Designing a minibinder against a PqqD family protein

A tyrosine sits on a strand of our target, offering a partner both its backbone for hydrogen bonding and its ring for packing. The target is a PqqD family protein from Rhodobacterales, possibly a single domain of it, and our binder has 78 residues. Every structure and binding effect here is predicted by computation, and none is measured in a laboratory.

Here is the target: MKLSLHDIIEKREHQLEADIGPETLMMRVESGHYFSVEETGQAIWRSIEGSTSVSGIIDLLLAEYDVDRGICEVQTMSFLNDLLDHGLIIRVGTNETLSGSGE

And here is the starting binder: MSKRKVREKPLEPQSEEERKIFDKAVEILLKIPGLTEEEVLATAIIALRELNKEEGVLAESEIVALAFLILELYKAAN

Predicted structure:
């Protein structure tokens, strides 16, 4: 099932990471495989801190990079779905109650 | 060409040459008792890099991935 802007995600538990400069490597405990991400994928991966909304990730990237929102959304969503398909992140909920900016 | 995608690779040596390097690194690491997990990983990376200088068959990402595998083998032996 594909992610939506309101979904809340986390990195999967029991994963090892190594930042080797041009790439970040990830390995799941007892996995027969390892995974790598580079360039923009590294930035997206770093933005996932604890439980994070998809829209929150996009807002963070837009604040840091001079990029069109539409393009950022499409590319970020594509990458996050790739992470989900490989079991590197999990969907932990949907953030409908945080859609307002009330204080 | 390179795209913003997750790349997935098997956690194992991919050739006989890579296997020889890996096996030698394992032999070196298992002779050193009492290492912490961080020390095993660091030492395994160094050993793999040194052994790979002659053959040149392992990319840096492969060296790091195989070092994690050596860490698992070290933990199983100790």
């Amino acid at each position: 099932m594909k992610l939506s802007l309101h979904d809340i995600i986390e990195k999967r538990e029991h994963q090892l990471e190594a930042d080797i400069g041009p790439e970040t490597l990830m390995m799941r405990v007892e996995s027969g495989h390892y995974f790598s991400v580079e360039e923009t994928g590294q930035a997206i991966w770093r933005s996932i801190e604890g439980s994070t909304s998809v829209s929150g990730i996009i807002d963070l990237l837009l604040a840091e990079y001079d990029v069109d929102r539409g393009i950022c959304e499409v590319q970020t969503m594509s990458f996050l779905n790739d992470l989900l398909d490989h079991g590197l992140i999990i969907r932990v909920g949907t953030n409908e109650t945080l859609s307002g900016s009330g204080e | 060409m390179s795209k913003r995608k997750v790349r997935e690779k098997p956690l194992e040596p991919q050739s006989e040459e890579e296997r020889k390097i890996f096996d030698k690194a394992v032999e070196i690491l298992l002779k050193i008792p009492g290492l912490t997990e961080e020390e095993v990983l660091a030492t395994a990376i160094i050993a793999l890099r040194e052994l790979n200088k002659e053959e040149g068959v392992l990319a840096e990402s492969e060296i790091v991935a195989l070092a994690f595998l050596i860490l698992e083998l070290y933990k199983a032996a100790n």

That tyrosine is the target's Tyr34. The binder's first strand pairs with it and with Ser36, the preceding loop tucks into a largely hydrophobic pocket, and the binder's third helix covers a nonpolar patch. We compare each variant with the parent, the best design so far, and keep its swaps only if it improves.

1. We begin with R7K and S61D. On the binder's strand, Arg7 pairs with the backbone of target Ser36 and forms a salt bridge to Glu38, while Ser61, in the third helix, rests against target Leu25. Predicted binding is much weaker, with no reliable placement of the binder. A charge beside a leucine may be costly.

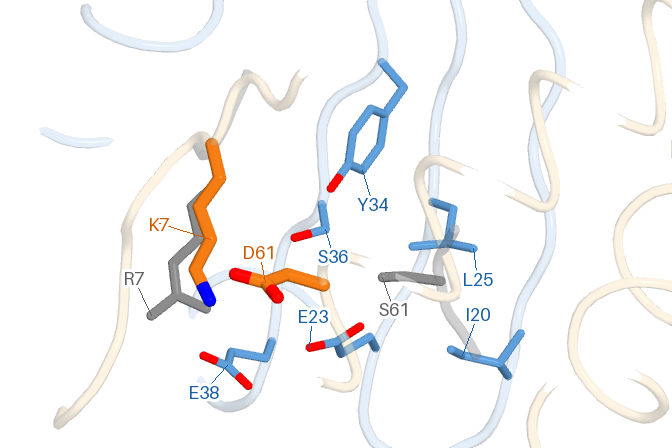
R7K and S61D near target Leu25, Ser36 and Glu38, with old side chains gray, new ones orange and target residues blue. Only one of the repeated predictions is pictured each time, with dashes for its possible hydrogen bonds; the text follows the consensus of the predictions, so the two can differ.

2. Next we pair S61D with K9I. The binder's Lys9 bonds backbone to backbone with target Tyr34 and lies against it. Predicted affinity decreases sharply, and the pose is uncertain. Asp61 is the common suspect so far, although we never see it alone.

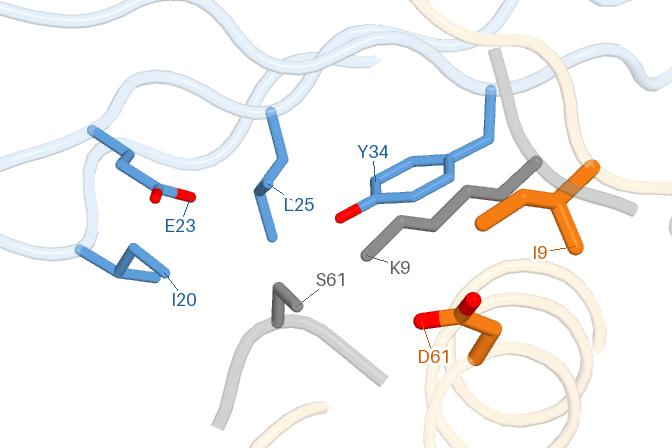
K9I and S61D near target Leu25 and Tyr34.

3. S2N and K5R alter the binder's opening loop, where Ser2 brushes target Glu38 and Glu39, and Lys5 grazes target Ser36, Phe79 and Asp82. Predicted binding is essentially unchanged, so the parent stays. Asn2 finds no lasting contact and Arg5 keeps the same light ones, suggesting that both positions are peripheral.

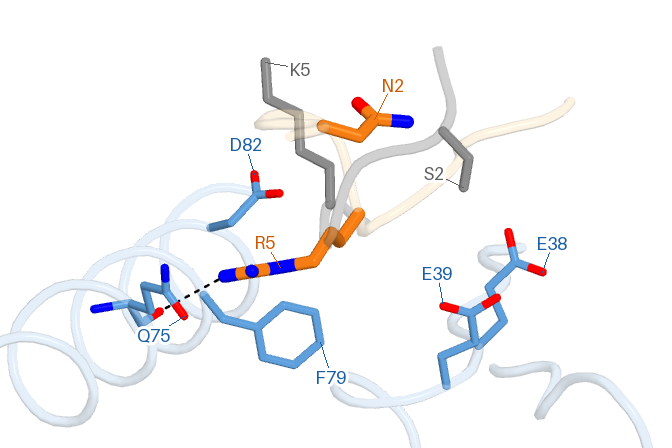
S2N and K5R near target Glu38, Glu39, Phe79 and Asp82.

4. Now take R4H and V6T, in the same loop. Arg4 hydrogen-bonds to target Thr40. Val6 occupies the target pocket lined by Phe35, Val37, Phe79, Leu83, His86 and Leu88, bonding through its backbone to Asp82. Predicted binding is far weaker, and no dependable pose emerges. Threonine has valine's shape, so burying its hydroxyl is a plausible cost, though His4 may contribute.

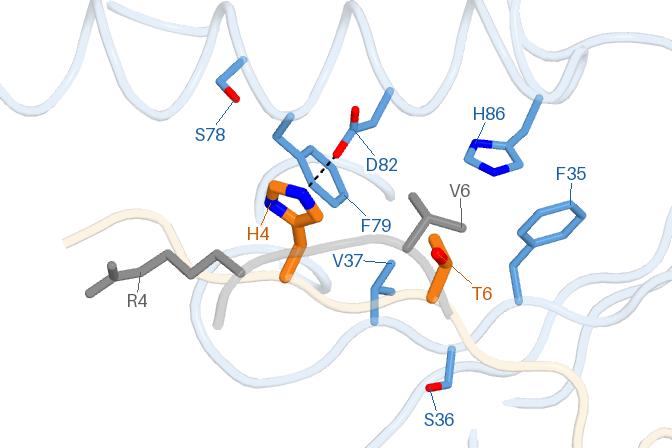
R4H and V6T with target Phe35, Val37, Phe79 and Asp82.

5. V64L and F68I take us to the third helix. Val64 touches target Ile20 and Leu25, and Phe68 covers target Leu16, Ala18 and Met27. We see a large decrease in predicted affinity, with the placement unresolved. Both replacements are hydrophobic, so this patch probably selects for shape too.

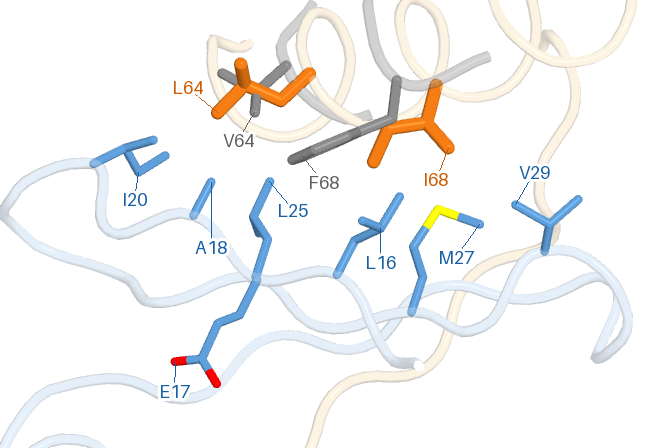
V64L and F68I against target Leu16, Ala18, Ile20, Leu25 and Met27.

6. This variant combines E60W, at a helix position that only skims target Ile20, with F68V over the same patch. Predicted binding is weaker, and the new contacts are uncertain. Valine probably cannot span the surface that the phenyl ring covers.

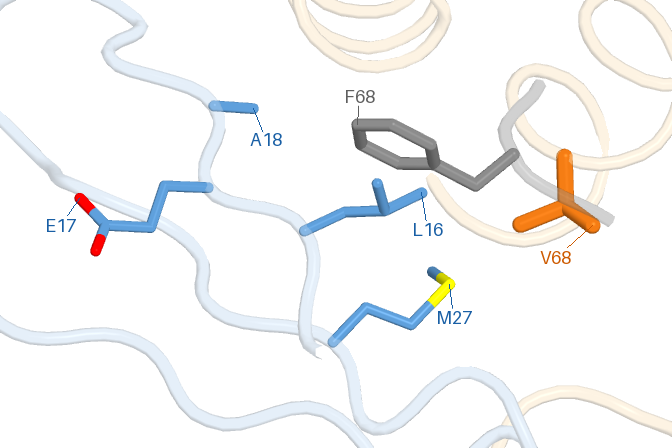
F68V beside target Leu16, Ala18 and Met27.

7. Here we have E8M and F68Y. The strand's Glu8 lies against target His33, Phe35 and His86. Predicted affinity decreases, leaving no trustworthy pose. Tyrosine preserves the ring at binder position 68, but its hydroxyl may suit the patch poorly, or the target's histidines may prefer glutamate to methionine.

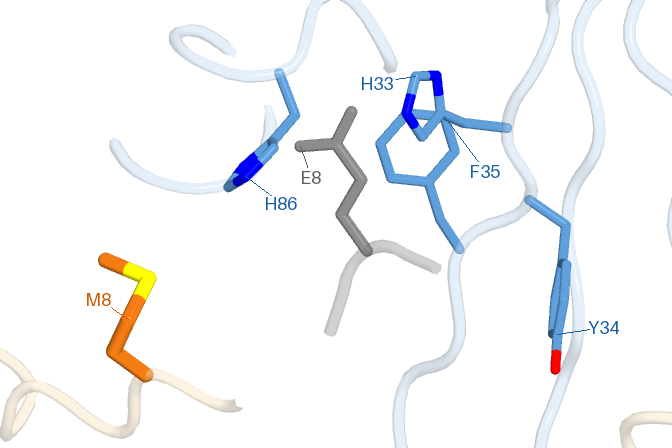
E8M, laid onto the parent's pose, near target His33, Phe35 and His86.

8. R7M changes the salt-bridging arginine, and L11K changes a loop leucine that touches target His33 and pairs with the backbone of Gly32. The result is much weaker predicted binding, without a settled pose. Losing the salt bridge and putting a charge in a nonpolar contact could each disturb the strand.

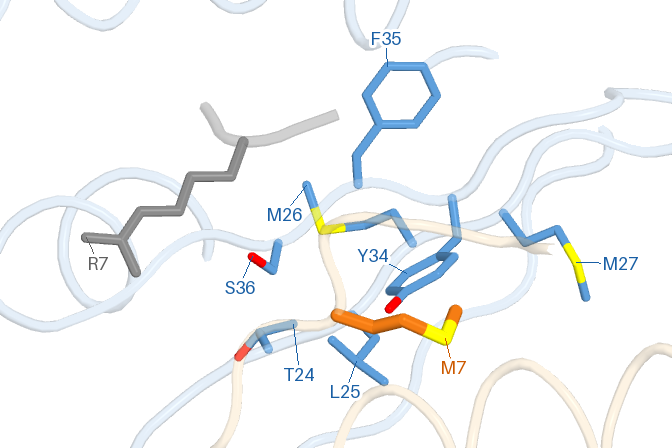
R7M, laid onto the parent's pose, near target Tyr34, Phe35 and Ser36.

9. E8G and F68A trim the side chains facing the target's histidines and its Leu16 patch. Predicted affinity decreases steeply, and we cannot place the binder. Glycine probably loosens the strand, while alanine would leave most of the patch uncovered.

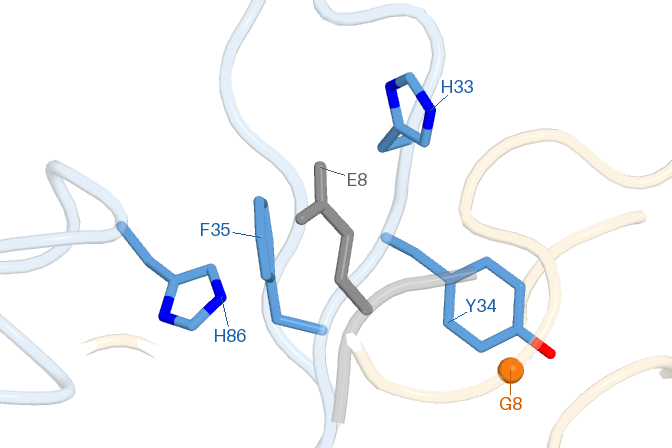
E8G, laid onto the parent's pose, near target His33, Phe35 and His86.

10. K9L, opposite target Tyr34, now accompanies F68I, opposite target Leu16, Ala18 and Met27. Predicted binding is far weaker, again with an uncertain pose. Both variants carrying Ile68 fare badly, which points toward the missing ring without clearing Leu9.

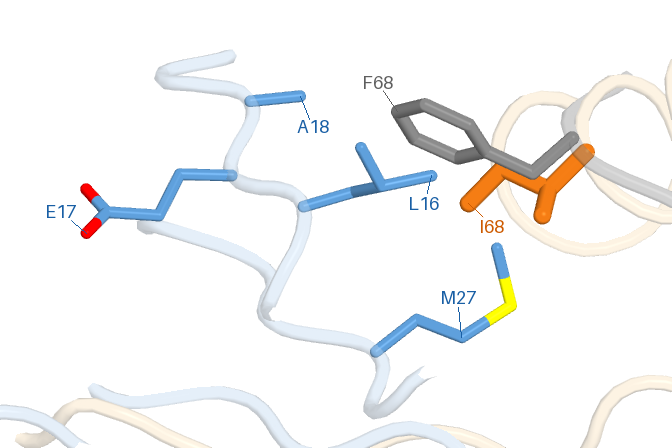
F68I, laid onto the parent's pose, near target Leu16, Ala18 and Met27.

11. R4N and K9Y replace the arginine on target Thr40 and the lysine on target Tyr34. Predicted binding is stronger, and this variant becomes the parent. Asn4 touches target Thr40 and Phe79 and hydrogen-bonds to the backbone of Gly41, while Tyr9 keeps both pairing and packing with target Tyr34. A compact amide may fit the start of the target's helix, and a ring may pack better on Tyr34, but we cannot divide the credit.

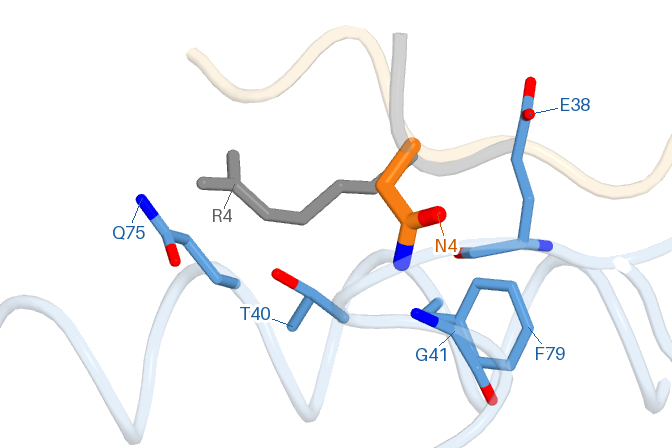
R4N near target Thr40, Gly41 and Phe79.

12. E62D and V64I are conservative helix swaps. Glu62 grazes target Tyr34, and Val64 sits on target Ile20 and Leu25. Predicted affinity decreases. Yet Ile64 keeps the same partners, and the binder's Asp62 and Ser61 both gain hydrogen bonds to target Tyr34. The contacts do not explain this loss.

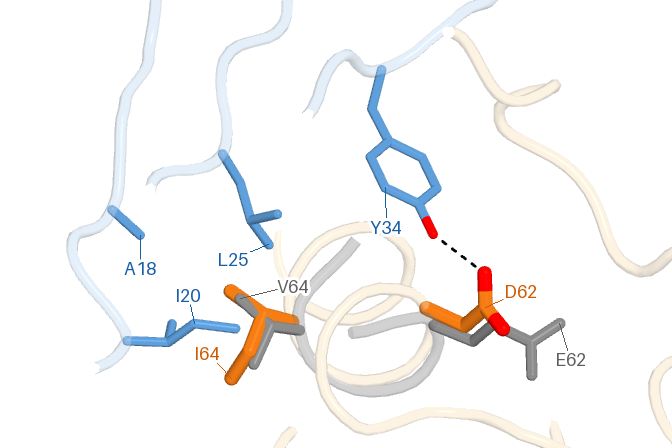
E62D and V64I near target Ile20, Leu25 and Tyr34.

13. With V6Y and Y9L, we change the valine in the target's Phe35 pocket and the tyrosine beside target Tyr34. Predicted binding is much weaker, and the binder has no clear position. Tyrosine is probably too bulky for the pocket, although losing the ring at binder position 9 may also matter.

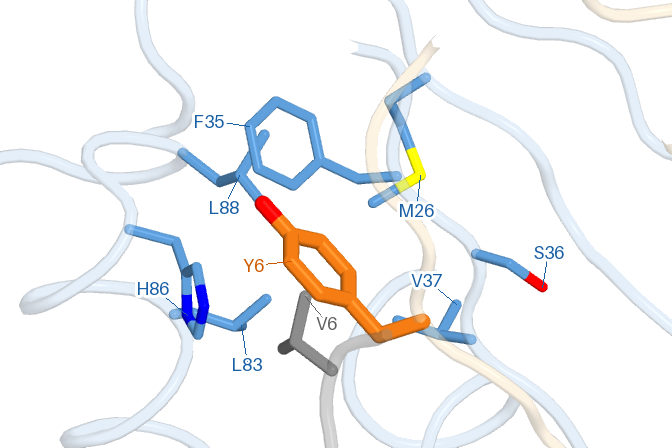
V6Y, laid onto the parent's pose, near target Phe35, Val37, Leu83 and His86.

14. N4Q lengthens the amide that meets target Thr40, Gly41 and Phe79, and V40A shortens a residue in the binder's second helix with no persistent target contact. Predicted affinity increases, and both swaps pass into the parent. Gln4 lies against those same residues and now hydrogen-bonds to target Glu39, while the binder's Met1 gains contact with target Cys72. Ala40 stays off the interface, so glutamine's reach is the likelier explanation, though an indirect effect of alanine remains possible.

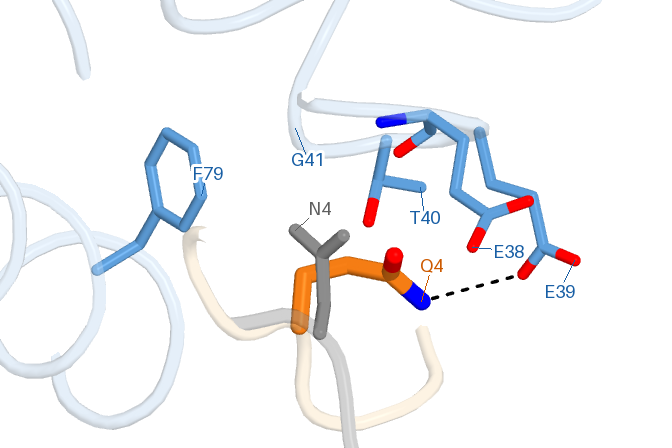
N4Q near target Glu39, Thr40, Gly41 and Phe79.

15. Next come M1E and Q4Y. Met1 rests on target Thr40, Cys72 and Gln75, and Gln4 holds the bond to target Glu39. There is a large decrease in predicted affinity, and the pose becomes unreliable. Glutamate may be a poor substitute for methionine's nonpolar packing, and a rigid ring may not fit where the amide does.

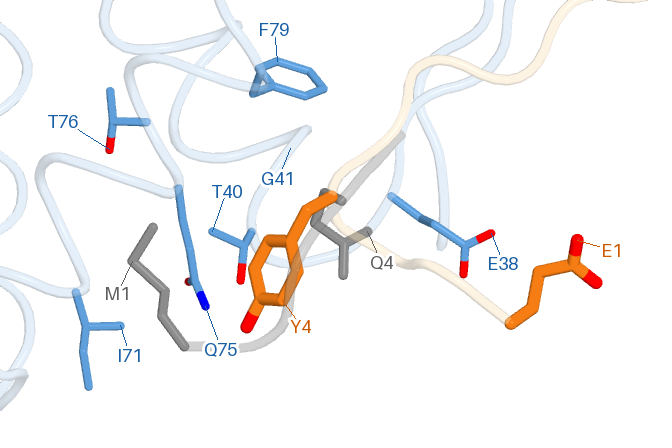
M1E and Q4Y near target Thr40, Gly41, Gln75 and Phe79.

16. F68V and L69H change the ring over the target's Leu16 patch and its neighbor, which brushes target Val29. Predicted binding is far weaker. Val68 retains target Met27 but loses Leu16 and Ala18, and His69 makes no lasting contact. This supports the idea that the ring's reach matters.

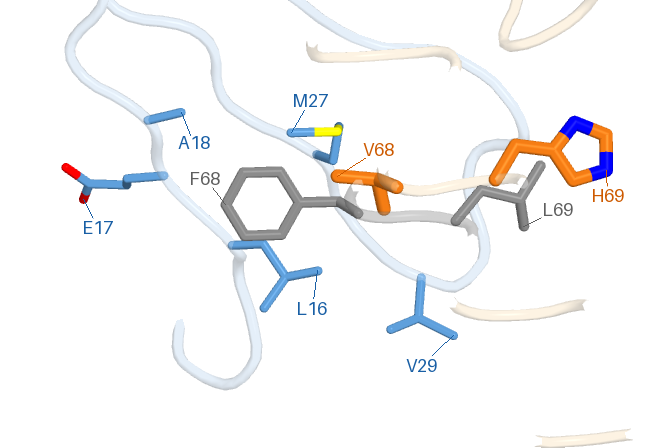
F68V and L69H near target Leu16, Ala18, Met27 and Val29.

17. Now consider R7V and F68Q. In this parent, Arg7 pairs with target Ser36 without the earlier salt bridge, and Phe68 still spans its patch. Predicted affinity decreases greatly. Val7 preserves the backbone pairing, whereas Gln68 reaches only target Met27, so lost hydrophobic coverage seems the likelier cause.

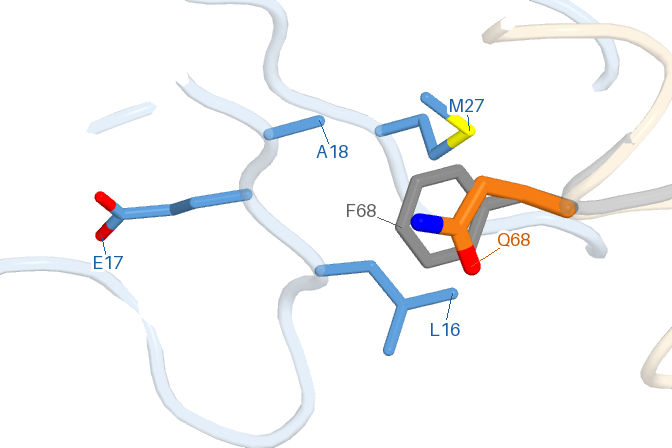
F68Q beside target Leu16, Ala18 and Met27.

18. K3A and E62Y replace a loop lysine lying on target Gln75 and the helix glutamate that skims target Tyr34. Predicted binding is much weaker. Ala3 hardly reaches Gln75, Tyr62 settles against Tyr34, and the binder's Leu11 trades target Val29 for Met27. Lost loop packing or a nudge from the new ring may be responsible.

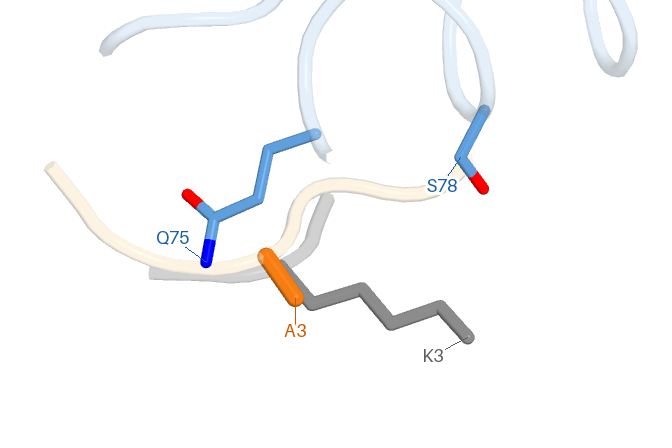
K3A near target Gln75 and Ser78.

The best design is therefore variant 14, which differs from the start by R4Q, K9Y and V40A. Its predicted binding is much stronger than the starting binder's, and its interface is modelled with confidence.

Here is its sequence: MSKQKVREYPLEPQSEEERKIFDKAVEILLKIPGLTEEEALATAIIALRELNKEEGVLAESEIVALAFLILELYKAAN

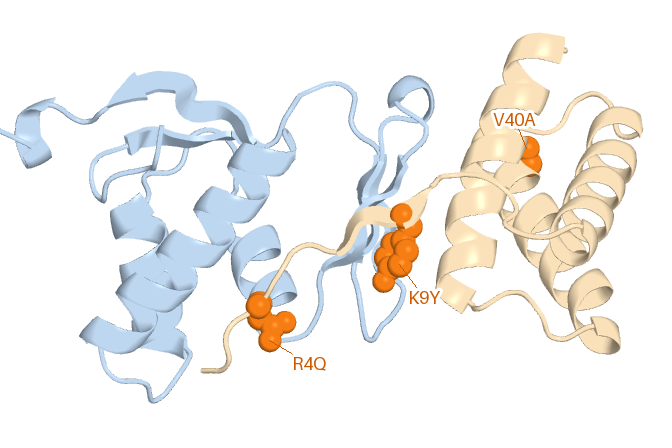
The final complex, with the target pale blue, the binder pale orange and the side chains changed by R4Q, K9Y and V40A as orange spheres.

So what does this target want? Because the swaps come in pairs, our reading of any one position is an inference. The predictions favor backbone pairing from binder positions 7, 9 and 11 to target Ser36, Tyr34 and Gly32, with tyrosine at 9, and with Glu8 and Leu11 retained. They favor two hydrophobic anchors on the binder: a small valine at 6 in the target's Phe35 pocket, and a phenylalanine at 68 across target Leu16, Ala18 and Met27, supported by the binder's Val64. In the opening loop they favor an amide at 4, glutamine in the best design, with Met1 and Lys3 lying along the target's helix.

The predictions argue against a polar or bulky residue at binder position 6, a ring at 4, a branched aliphatic residue at 9, a negative charge at 61, and every replacement tried for Phe68. Extra contacts with target Tyr34 from binder position 62 are no guarantee of stronger predicted binding either.